An antibody Fv against a Streptomyces killer toxin-like protein

Our target is a Streptomyces killer toxin-like beta/gamma crystallin domain-containing protein from Actinomycetes, possibly just one domain of it.

Here is its sequence: MVLSALTTLAAAASLTVATTPQASAITQVTCGVRDDFALVYGHRLSDGDVDASYCWANAGETTWSGGYGLGWMHQLSSGNNVVQWHGDGRWQPDTPIAKWTIYSFPSFPGGVRIDGIKIY

We start from this antibody Fv: VH: QVQLQQSGPRLVRPSQTLSLTCAISGDSVTTILNVWNWIRQSPSRGLEWLGYTAYNNGLYNDYAVSVKSRITVNPDTSRNQFTLQLNSVTPEDTALYYCARRNLKGPLEYWGQGTLVTVSS VL: QSALTQPASVSGSPGQSITISCTGTSSDIGGNDLVSWYQQHPDKAPKVLLYYVSKRASGVSSRFSGSKSGNTASLTISGLQAEDQADYHCSSRLSNGREVFGGGTKLTVL

A model of the two together, with the target as the first chain:
């Protein structure tokens, strides 16, 4: 089932997910120095040597696959959003991460798996 | 362990340029998510944010409106440091200057030791 | 003139609770939760106590707590101790990354 359409910007692999039509959907955006976006600091699944920031705006969910997109997460900042991430086959944490929360993973120096983001 | 070590002159004459350096150890000035700031402190104005430099898929700078016409903050990747230049100083620029780093969307967690700069003839 | 308004001084006795206010506008304190508090002892750089209004920085005692209502943020120090005597600064960070500070509050422990 395809729940949303995702337009992939230049820095990320193209992900196309379509469900019911929406005027606005979760969108990957340039982070800049904005504090209000949902932000993931991490690296691609395939190489681990290029850490980057990835940001999203607007409610919805998106997932991605393959080694061309974000695969490992070191830190997540929710900004002005309530969020979950998808990894290891599930959306987590069970209680979505509240606005203005920084989630880090000191027990996992290589990061945790991520292949989706959901903003409520 | 991140440490910020400041250097620069302590006395500057009016109309000259104030230049300060903040050397970074335990981190890189190009680390994406880190925002490298200058703040000053005076009895009359308290703490006053001046500006930042940051890398996050591009170089970003911004400055406080009160000094925007006179200030530049630059990274120096070869020396792993960042600098403050404040042009055309007056005695009103006399202050204790701090560099500071924030991580991601967090607070100003790491601060330099402070440099007291006096602007006088 | 500071962008955010704090009382110039507050005082309390050991064991008491005190609250320091920080008032701004809908463009800063009222506009988001990017509010931080810093403690500064004489001749030392500021040290972060709280961020995101109420989240304690690593190693900060639970005696320090924060809240916000409308355009006013508050720092509360419970169980006041002699070493709490210091200057306290609030800040608000705007969505564009700019930061504004309060004028600072000197806390005297009697």
């Amino acid at each position: 089932m395809v729940l949303s359409a995702l337009t992939t910007l230049a820095a990320a692999a193209s992900l196309t997910v379509a469900t019911t039509p929406q005027a606005s959907a979760i969108t990957q955006v340039t982070c800049g120095v904005r504090d209000d976006f949902a932000l993931v600091y991490g690296h691609r699944l395939s190489d681990g040597d290029v850490d980057a920031s990835y940001c999203w705006a607007n409610a919805g969910e998106t997932t991605w696959s393959g080694g061309y997109g974000l695969g490992w997460m070191h830190q997540l900042s929710s900004g002005n959003n309530v969020v979950q991430w998808h990894g290891d086959g599930r959306w987590q944490p069970d209680t979505p991460i509240a606005k203005w929360t920084i989630y880090s993973f000191p027990s996992f120096p290589g990061g945790v798996r991520i292949d989706g983001i959901k903003i409520y | 362990q991140v440490q910020l070590q400041q250097s620069g002159p302590r006395l500057v004459r009016p109309s000259q340029t104030l230049s300060l350096t903040c050397a970074i150890s335990g981190d890189s000035v190009t680390t994406i998510l880190n925002v490298w700031n200058w703040i000053r402190q005076s009895p009359s104005r308290g703490l006053e944010w001046l500006g930042y430099t940051a890398y996050n898929n591009g170089l970003y700078n911004d400055y406080a409106v009160s000094v925007k016409s006179r200030i530049t903050v630059n990274p120096d990747t070869s020396r792993n440091q960042f600098t403050l230049q404040l042009n055309s100083v007056t005695p009103e620029d006399t202050a204790l200057y701090y560099c500071a780093r924030r991580n991601l969307k967090g607070p100003l967690e790491y601060w330099g030791q402070g440099t007291l700069v006096t602007v006088s003839s | 003139q500071s962008a955010l308004t704090q009382p110039a001084s507050v005082s309390g006795s050991p064991g008491q609770s005190i609250t320091i206010s920080c008032t701004g506008t809908s463009s800063d304190i009222g506009g988001n939760d990017l509010v931080s508090w810093y403690q500064q002892h004489p001749d030392k750089a500021p040290k972060v106590l709280l961020y995101y209004v109420s989240k304690r920085a690593s190693g900060v005692s639970s005696r320090f707590s924060g809240s916000k209502s409308g355009n006013t943020a508050s720092l509360t120090i419970s169980g006041l101790q002699a070493e709490d005597q210091a200057d306290y600064h609030c800040s608000s960070r705007l969505s564009n990354g700019r930061e504004v500070f309060g004028g600072g509050t000197k806390l005297t422990v009697l």

The site combines strand residues L39, Y41, S53, Q75, S77 and I102 with a loop stretch from T30 to D36 and another loop residue, W100. I call antibody residues heavy or light, and the rest are the target's. Numbering is sequential along each chain. Nothing here is measured: the structures are predictions, and every verdict on binding is drawn from them. Each round mutates the parent, the best design so far.

We begin with heavy N57D, in CDR-H2, and predicted binding is stronger. The asparagine hydrogen-bonds to the backbone of S53. The aspartate instead lies against T30 and C31 and bonds to the backbone of C31 and G32. A carboxylate is a good partner for backbone NH groups, which may be why it suits this loop. We keep it.

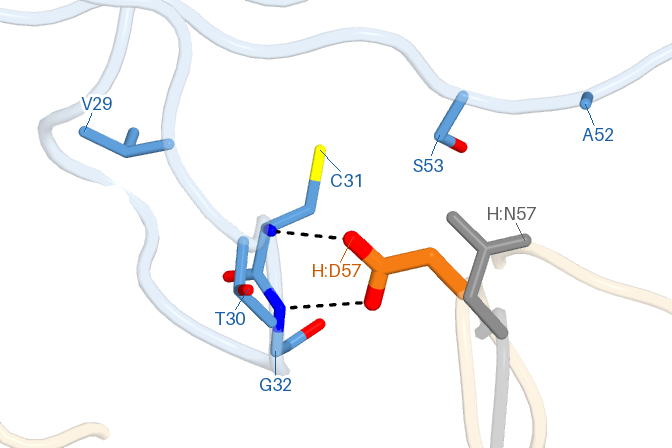
Heavy N57D, with the old side chain in gray, the new one in orange, and target residues including T30, C31, G32 and S53 in blue. Only one of the repeated predictions is pictured each time, with dashes for its possible hydrogen bonds; the text follows the consensus of the predictions, so the two can differ.

Next, light R93K in CDR-L3 is expected to reduce affinity. Both side chains form a salt bridge with D35, and lysine also rests against it, so no lost contact explains the result. Perhaps arginine's flat guanidinium group meets the carboxylate with better geometry. Arginine stays.

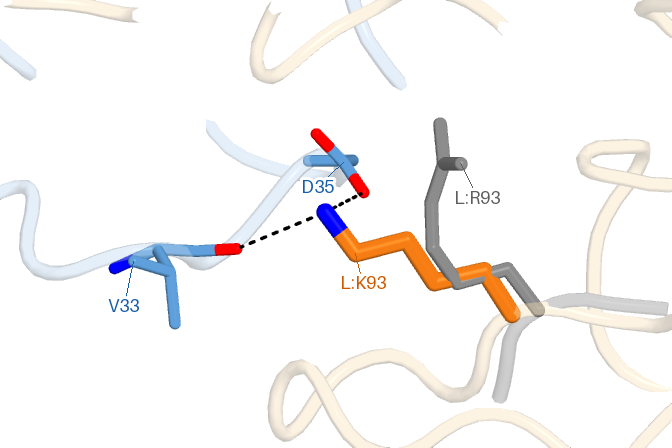
Light R93K beside target V33 and D35.

With light N32R, in CDR-L1, predicted binding is about the same. The asparagine sits against W100, while the arginine finds no lasting partner. That contact seems dispensable, possibly because other light residues also cover W100. The parent is unchanged.

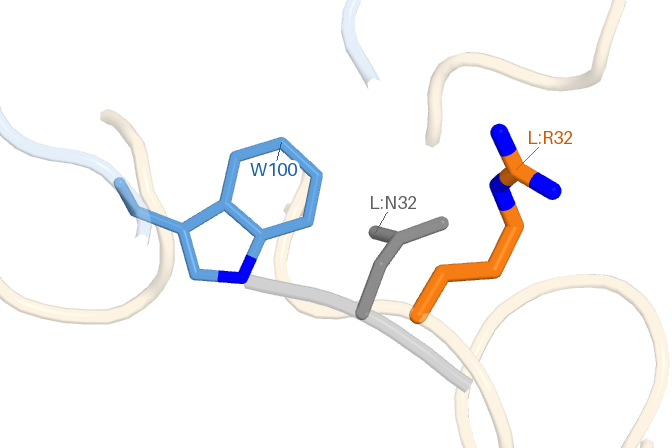
Light N32R and target W100.

Heavy L104V, in CDR-H3, makes the antibody less likely to bind, by the model. Either residue touches V33, and heavy V35 now does too, but heavy D57 comes away from T30. The shorter, beta-branched valine may change how the target loop is seated. We stay with leucine.

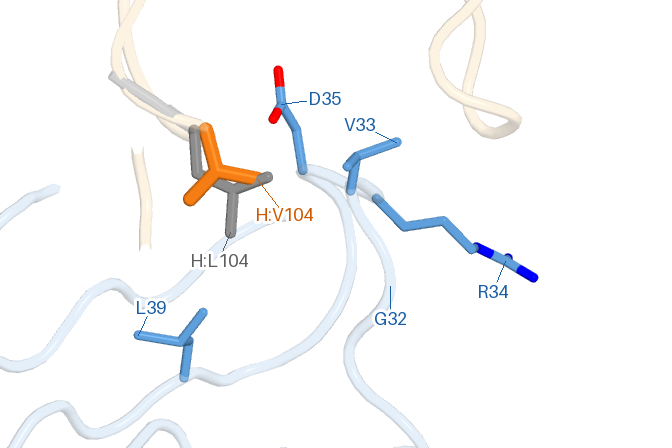
Heavy L104V near target G32 through D35 and L39.

Round five tries heavy D57L, and predicted binding is far weaker. The aspartate holds the backbone of C31 and G32, whereas a leucine side chain cannot make hydrogen bonds. That is a plausible cause, but the mutant complex is too uncertain for us to read its contacts. Aspartate remains.

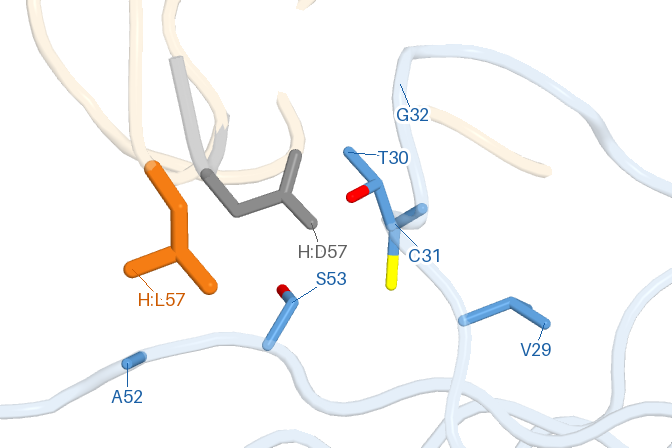
Heavy D57L with target T30, C31, G32 and S53.

Light Y52R, in CDR-L2, is expected to lower affinity. Tyrosine lies against W100 and I102, which arginine only grazes. Elsewhere, light S95 reaches D36, while heavy K105 leaves L39. A flexible, charged side chain is probably a poor substitute for a ring on this hydrophobic patch, and we set it aside.

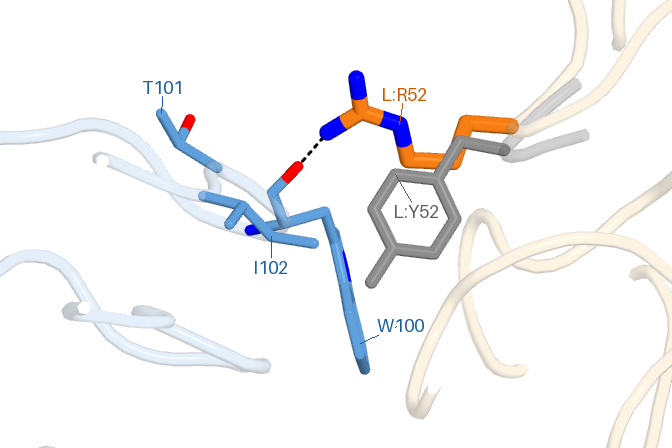
Light Y52R next to target W100, T101 and I102.

Now comes heavy K105F, in CDR-H3, which is expected to enhance affinity. Lysine hydrogen-bonds to S77 and the backbone of D35 and F37, and leans on D35, L39 and S77. Phenylalanine gives up those bonds and spreads across L39, Q75, S77 and I102, while heavy V35 picks up V33. My reading is that covering this partly hydrophobic strand surface is worth more than the bonds of a charge that must shed water to make them. This becomes the parent.

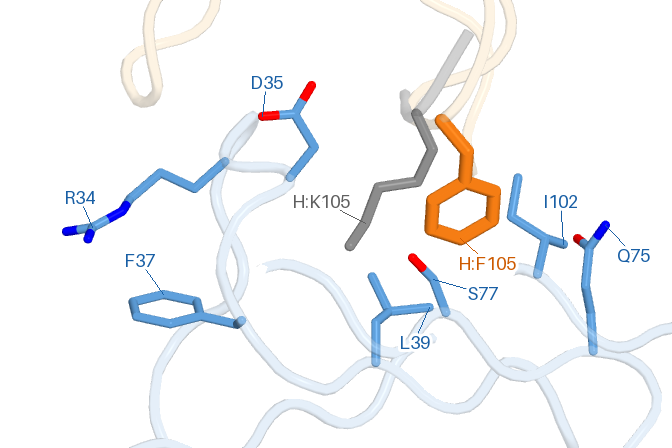
Heavy K105F among target D35, F37, L39, Q75, S77 and I102.

Back in CDR-H2, heavy N56W leaves the design much less likely to bind, by the model. The small asparagine links S53 and the backbone of G32 through hydrogen bonds. With tryptophan, the antibody cannot be placed reliably, so we can only suspect that the ring is too bulky and cannot reproduce that link. We retain asparagine.

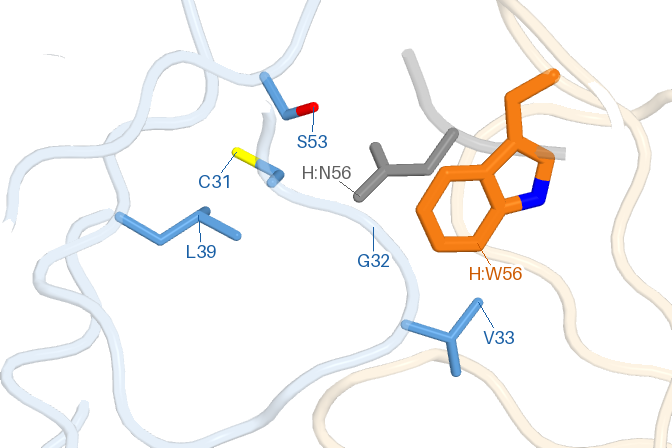
Heavy N56W with target G32, V33 and S53.

For light S95G, in CDR-L3, predicted binding is stronger. Serine simply rests against D36. Glycine makes backbone-to-backbone hydrogen bonds with D35 and D36, and the backbone of light G97 gains a bond to D35. Removing the side chain presumably gives the loop the room or flexibility to bring its main chain to the target. We carry glycine forward.

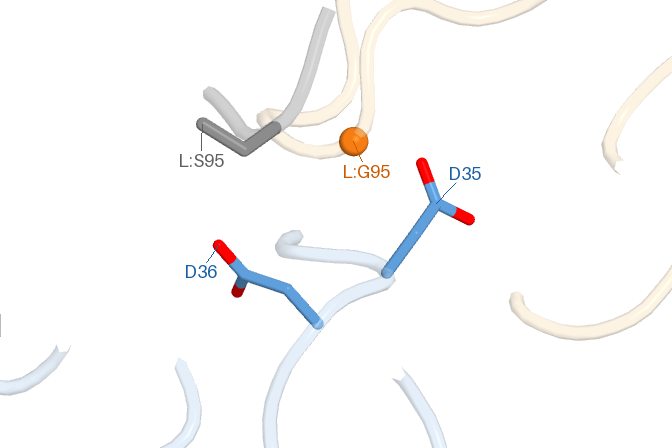
Light S95G alongside target D35 and D36.

Heavy Y52D, in CDR-H2, is expected to reduce affinity sharply. The tyrosine covers V33, but aspartate makes no stable contact, and heavy Y60 loses V33 as well. A salt bridge gained between heavy R102 and D35 does not make up the difference. The nonpolar V33 appears to want a broad, uncharged neighbor, so tyrosine stays.

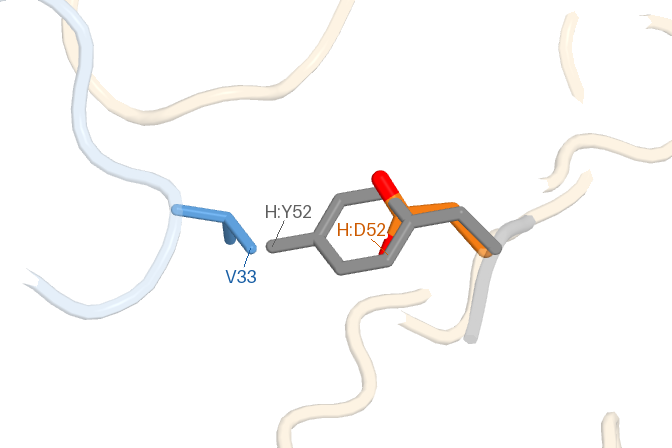
Heavy Y52D and target V33.

Moving to CDR-H1, heavy V29I leaves predicted binding essentially unchanged. Neither side chain consistently reaches the target, which fits a neutral result. There are indirect shifts: heavy I32 meets Y41, and light G95 loses its bond to D36. We keep the parent.

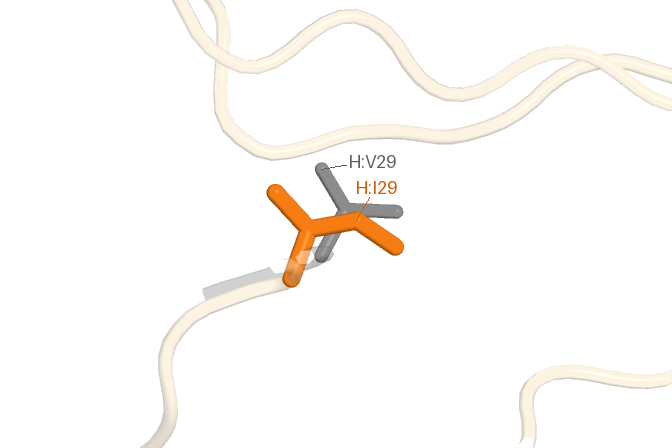
Heavy V29I, with no target residue near enough to draw.

After light K55N, in CDR-L2, the antibody is about as likely to bind, by the model. Lysine only brushes I102, and asparagine has no steady partner, so there seems little to lose at this edge of the interface. The mutation is not adopted.

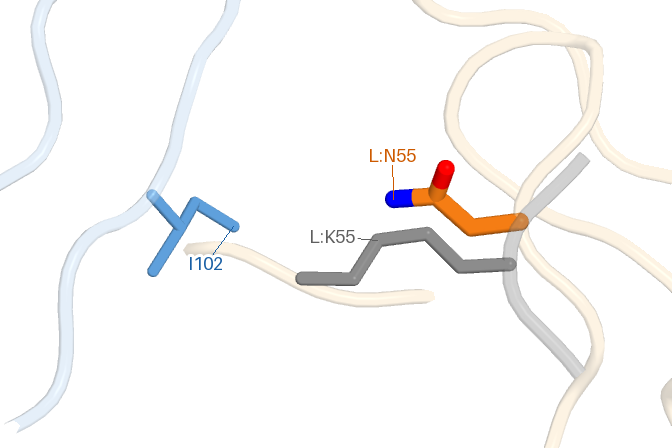
Light K55N near target I102.

Heavy Y60L, in CDR-H2, makes predicted binding much weaker. Leucine still touches G32 and V33, as tyrosine does, so look at the other residues. Heavy D57 loses its packing against C31 and its bond to G32, and light G95 loses its bond to D36, although heavy I32 gains Y41 and A52. The ring may hold the target loop where those hydrogen bonds can form. We leave it in place.

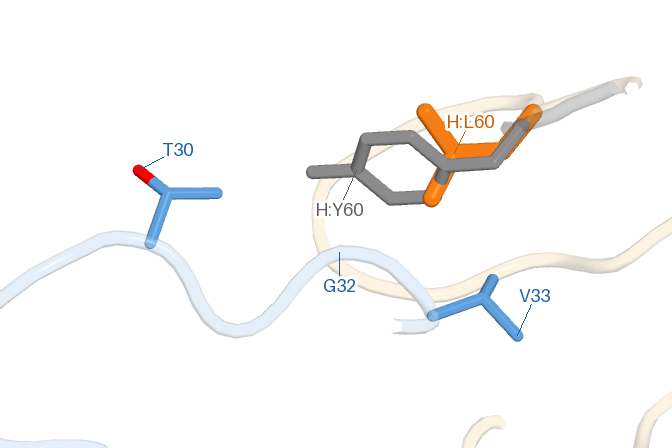
Heavy Y60L beside target T30, G32 and V33.

With light Y52L, a large drop in affinity is expected. Leucine keeps W100 but misses I102. The losses also spread: light N32 leaves W100, heavy L104 leaves V33, and heavy F105 leaves L39. New contacts from heavy I32, L33 and R102 do not compensate. Since both arginine and leucine fall short here, tyrosine's reach and flat shape probably matter more than hydrophobicity alone. The parent stands.

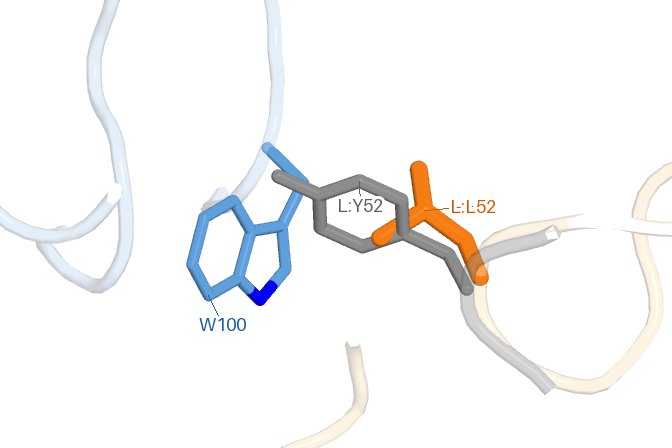
Light Y52L at target W100, with the old binder laid onto the new pose.

Heavy F105P leaves predicted binding about level. Proline retains S77 and I102 but gives up L39 and Q75, and the bonds from light G95 to D36 and light G97 to D35 disappear. Meanwhile, heavy L33 takes up L39, heavy I32 meets Y41, and heavy R102 forms a salt bridge with D35. These changes may cancel, and they suggest that an aromatic ring is not essential here. We keep phenylalanine.

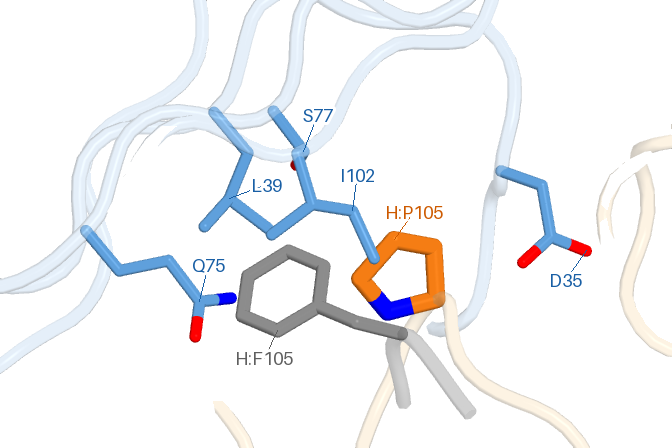
Heavy F105P among target D35, L39, Q75, S77 and I102.

The best design, then, carries heavy N57D/K105F and light S95G, and its predicted binding is far stronger than that of the starting antibody, with a confidently modelled interface.

Here is its sequence: VH: QVQLQQSGPRLVRPSQTLSLTCAISGDSVTTILNVWNWIRQSPSRGLEWLGYTAYNDGLYNDYAVSVKSRITVNPDTSRNQFTLQLNSVTPEDTALYYCARRNLFGPLEYWGQGTLVTVSS VL: QSALTQPASVSGSPGQSITISCTGTSSDIGGNDLVSWYQQHPDKAPKVLLYYVSKRASGVSSRFSGSKSGNTASLTISGLQAEDQADYHCSSRLGNGREVFGGGTKLTVL

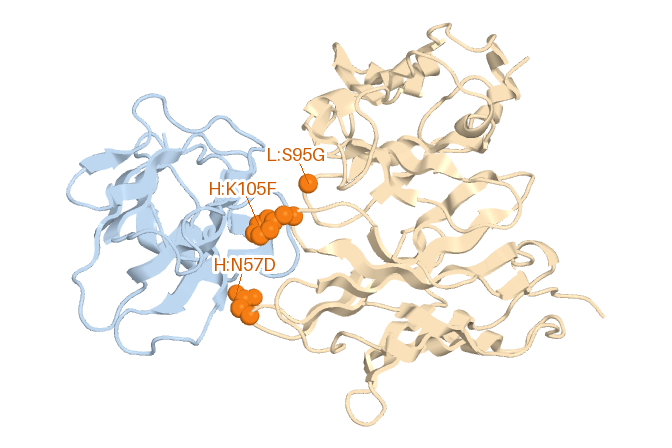
The final complex, with the target in pale blue, the binder in pale orange, and the side chains changed by heavy N57D/K105F and light S95G as orange spheres.

So what does this target want? Along T30 to G32 and at S53, the predictions favor small hydrogen-bonding side chains: asparagine at heavy 56 and aspartate at heavy 57. Around V33, they favor tyrosines at heavy 52 and 60 and leucine at heavy 104. At D35 and D36, they prefer arginine at light 93 and glycine at light 95, whose backbone does the bonding. The strand surface takes an uncharged, nonpolar residue at heavy 105, either phenylalanine or proline, while W100 and I102 are best served by tyrosine at light 52.

By the same predictions, avoid bulky or greasy replacements at heavy 56 and 57, avoid trading the interface tyrosines for leucine or charged residues, and be wary even of conservative swaps such as lysine at light 93 or valine at heavy 104.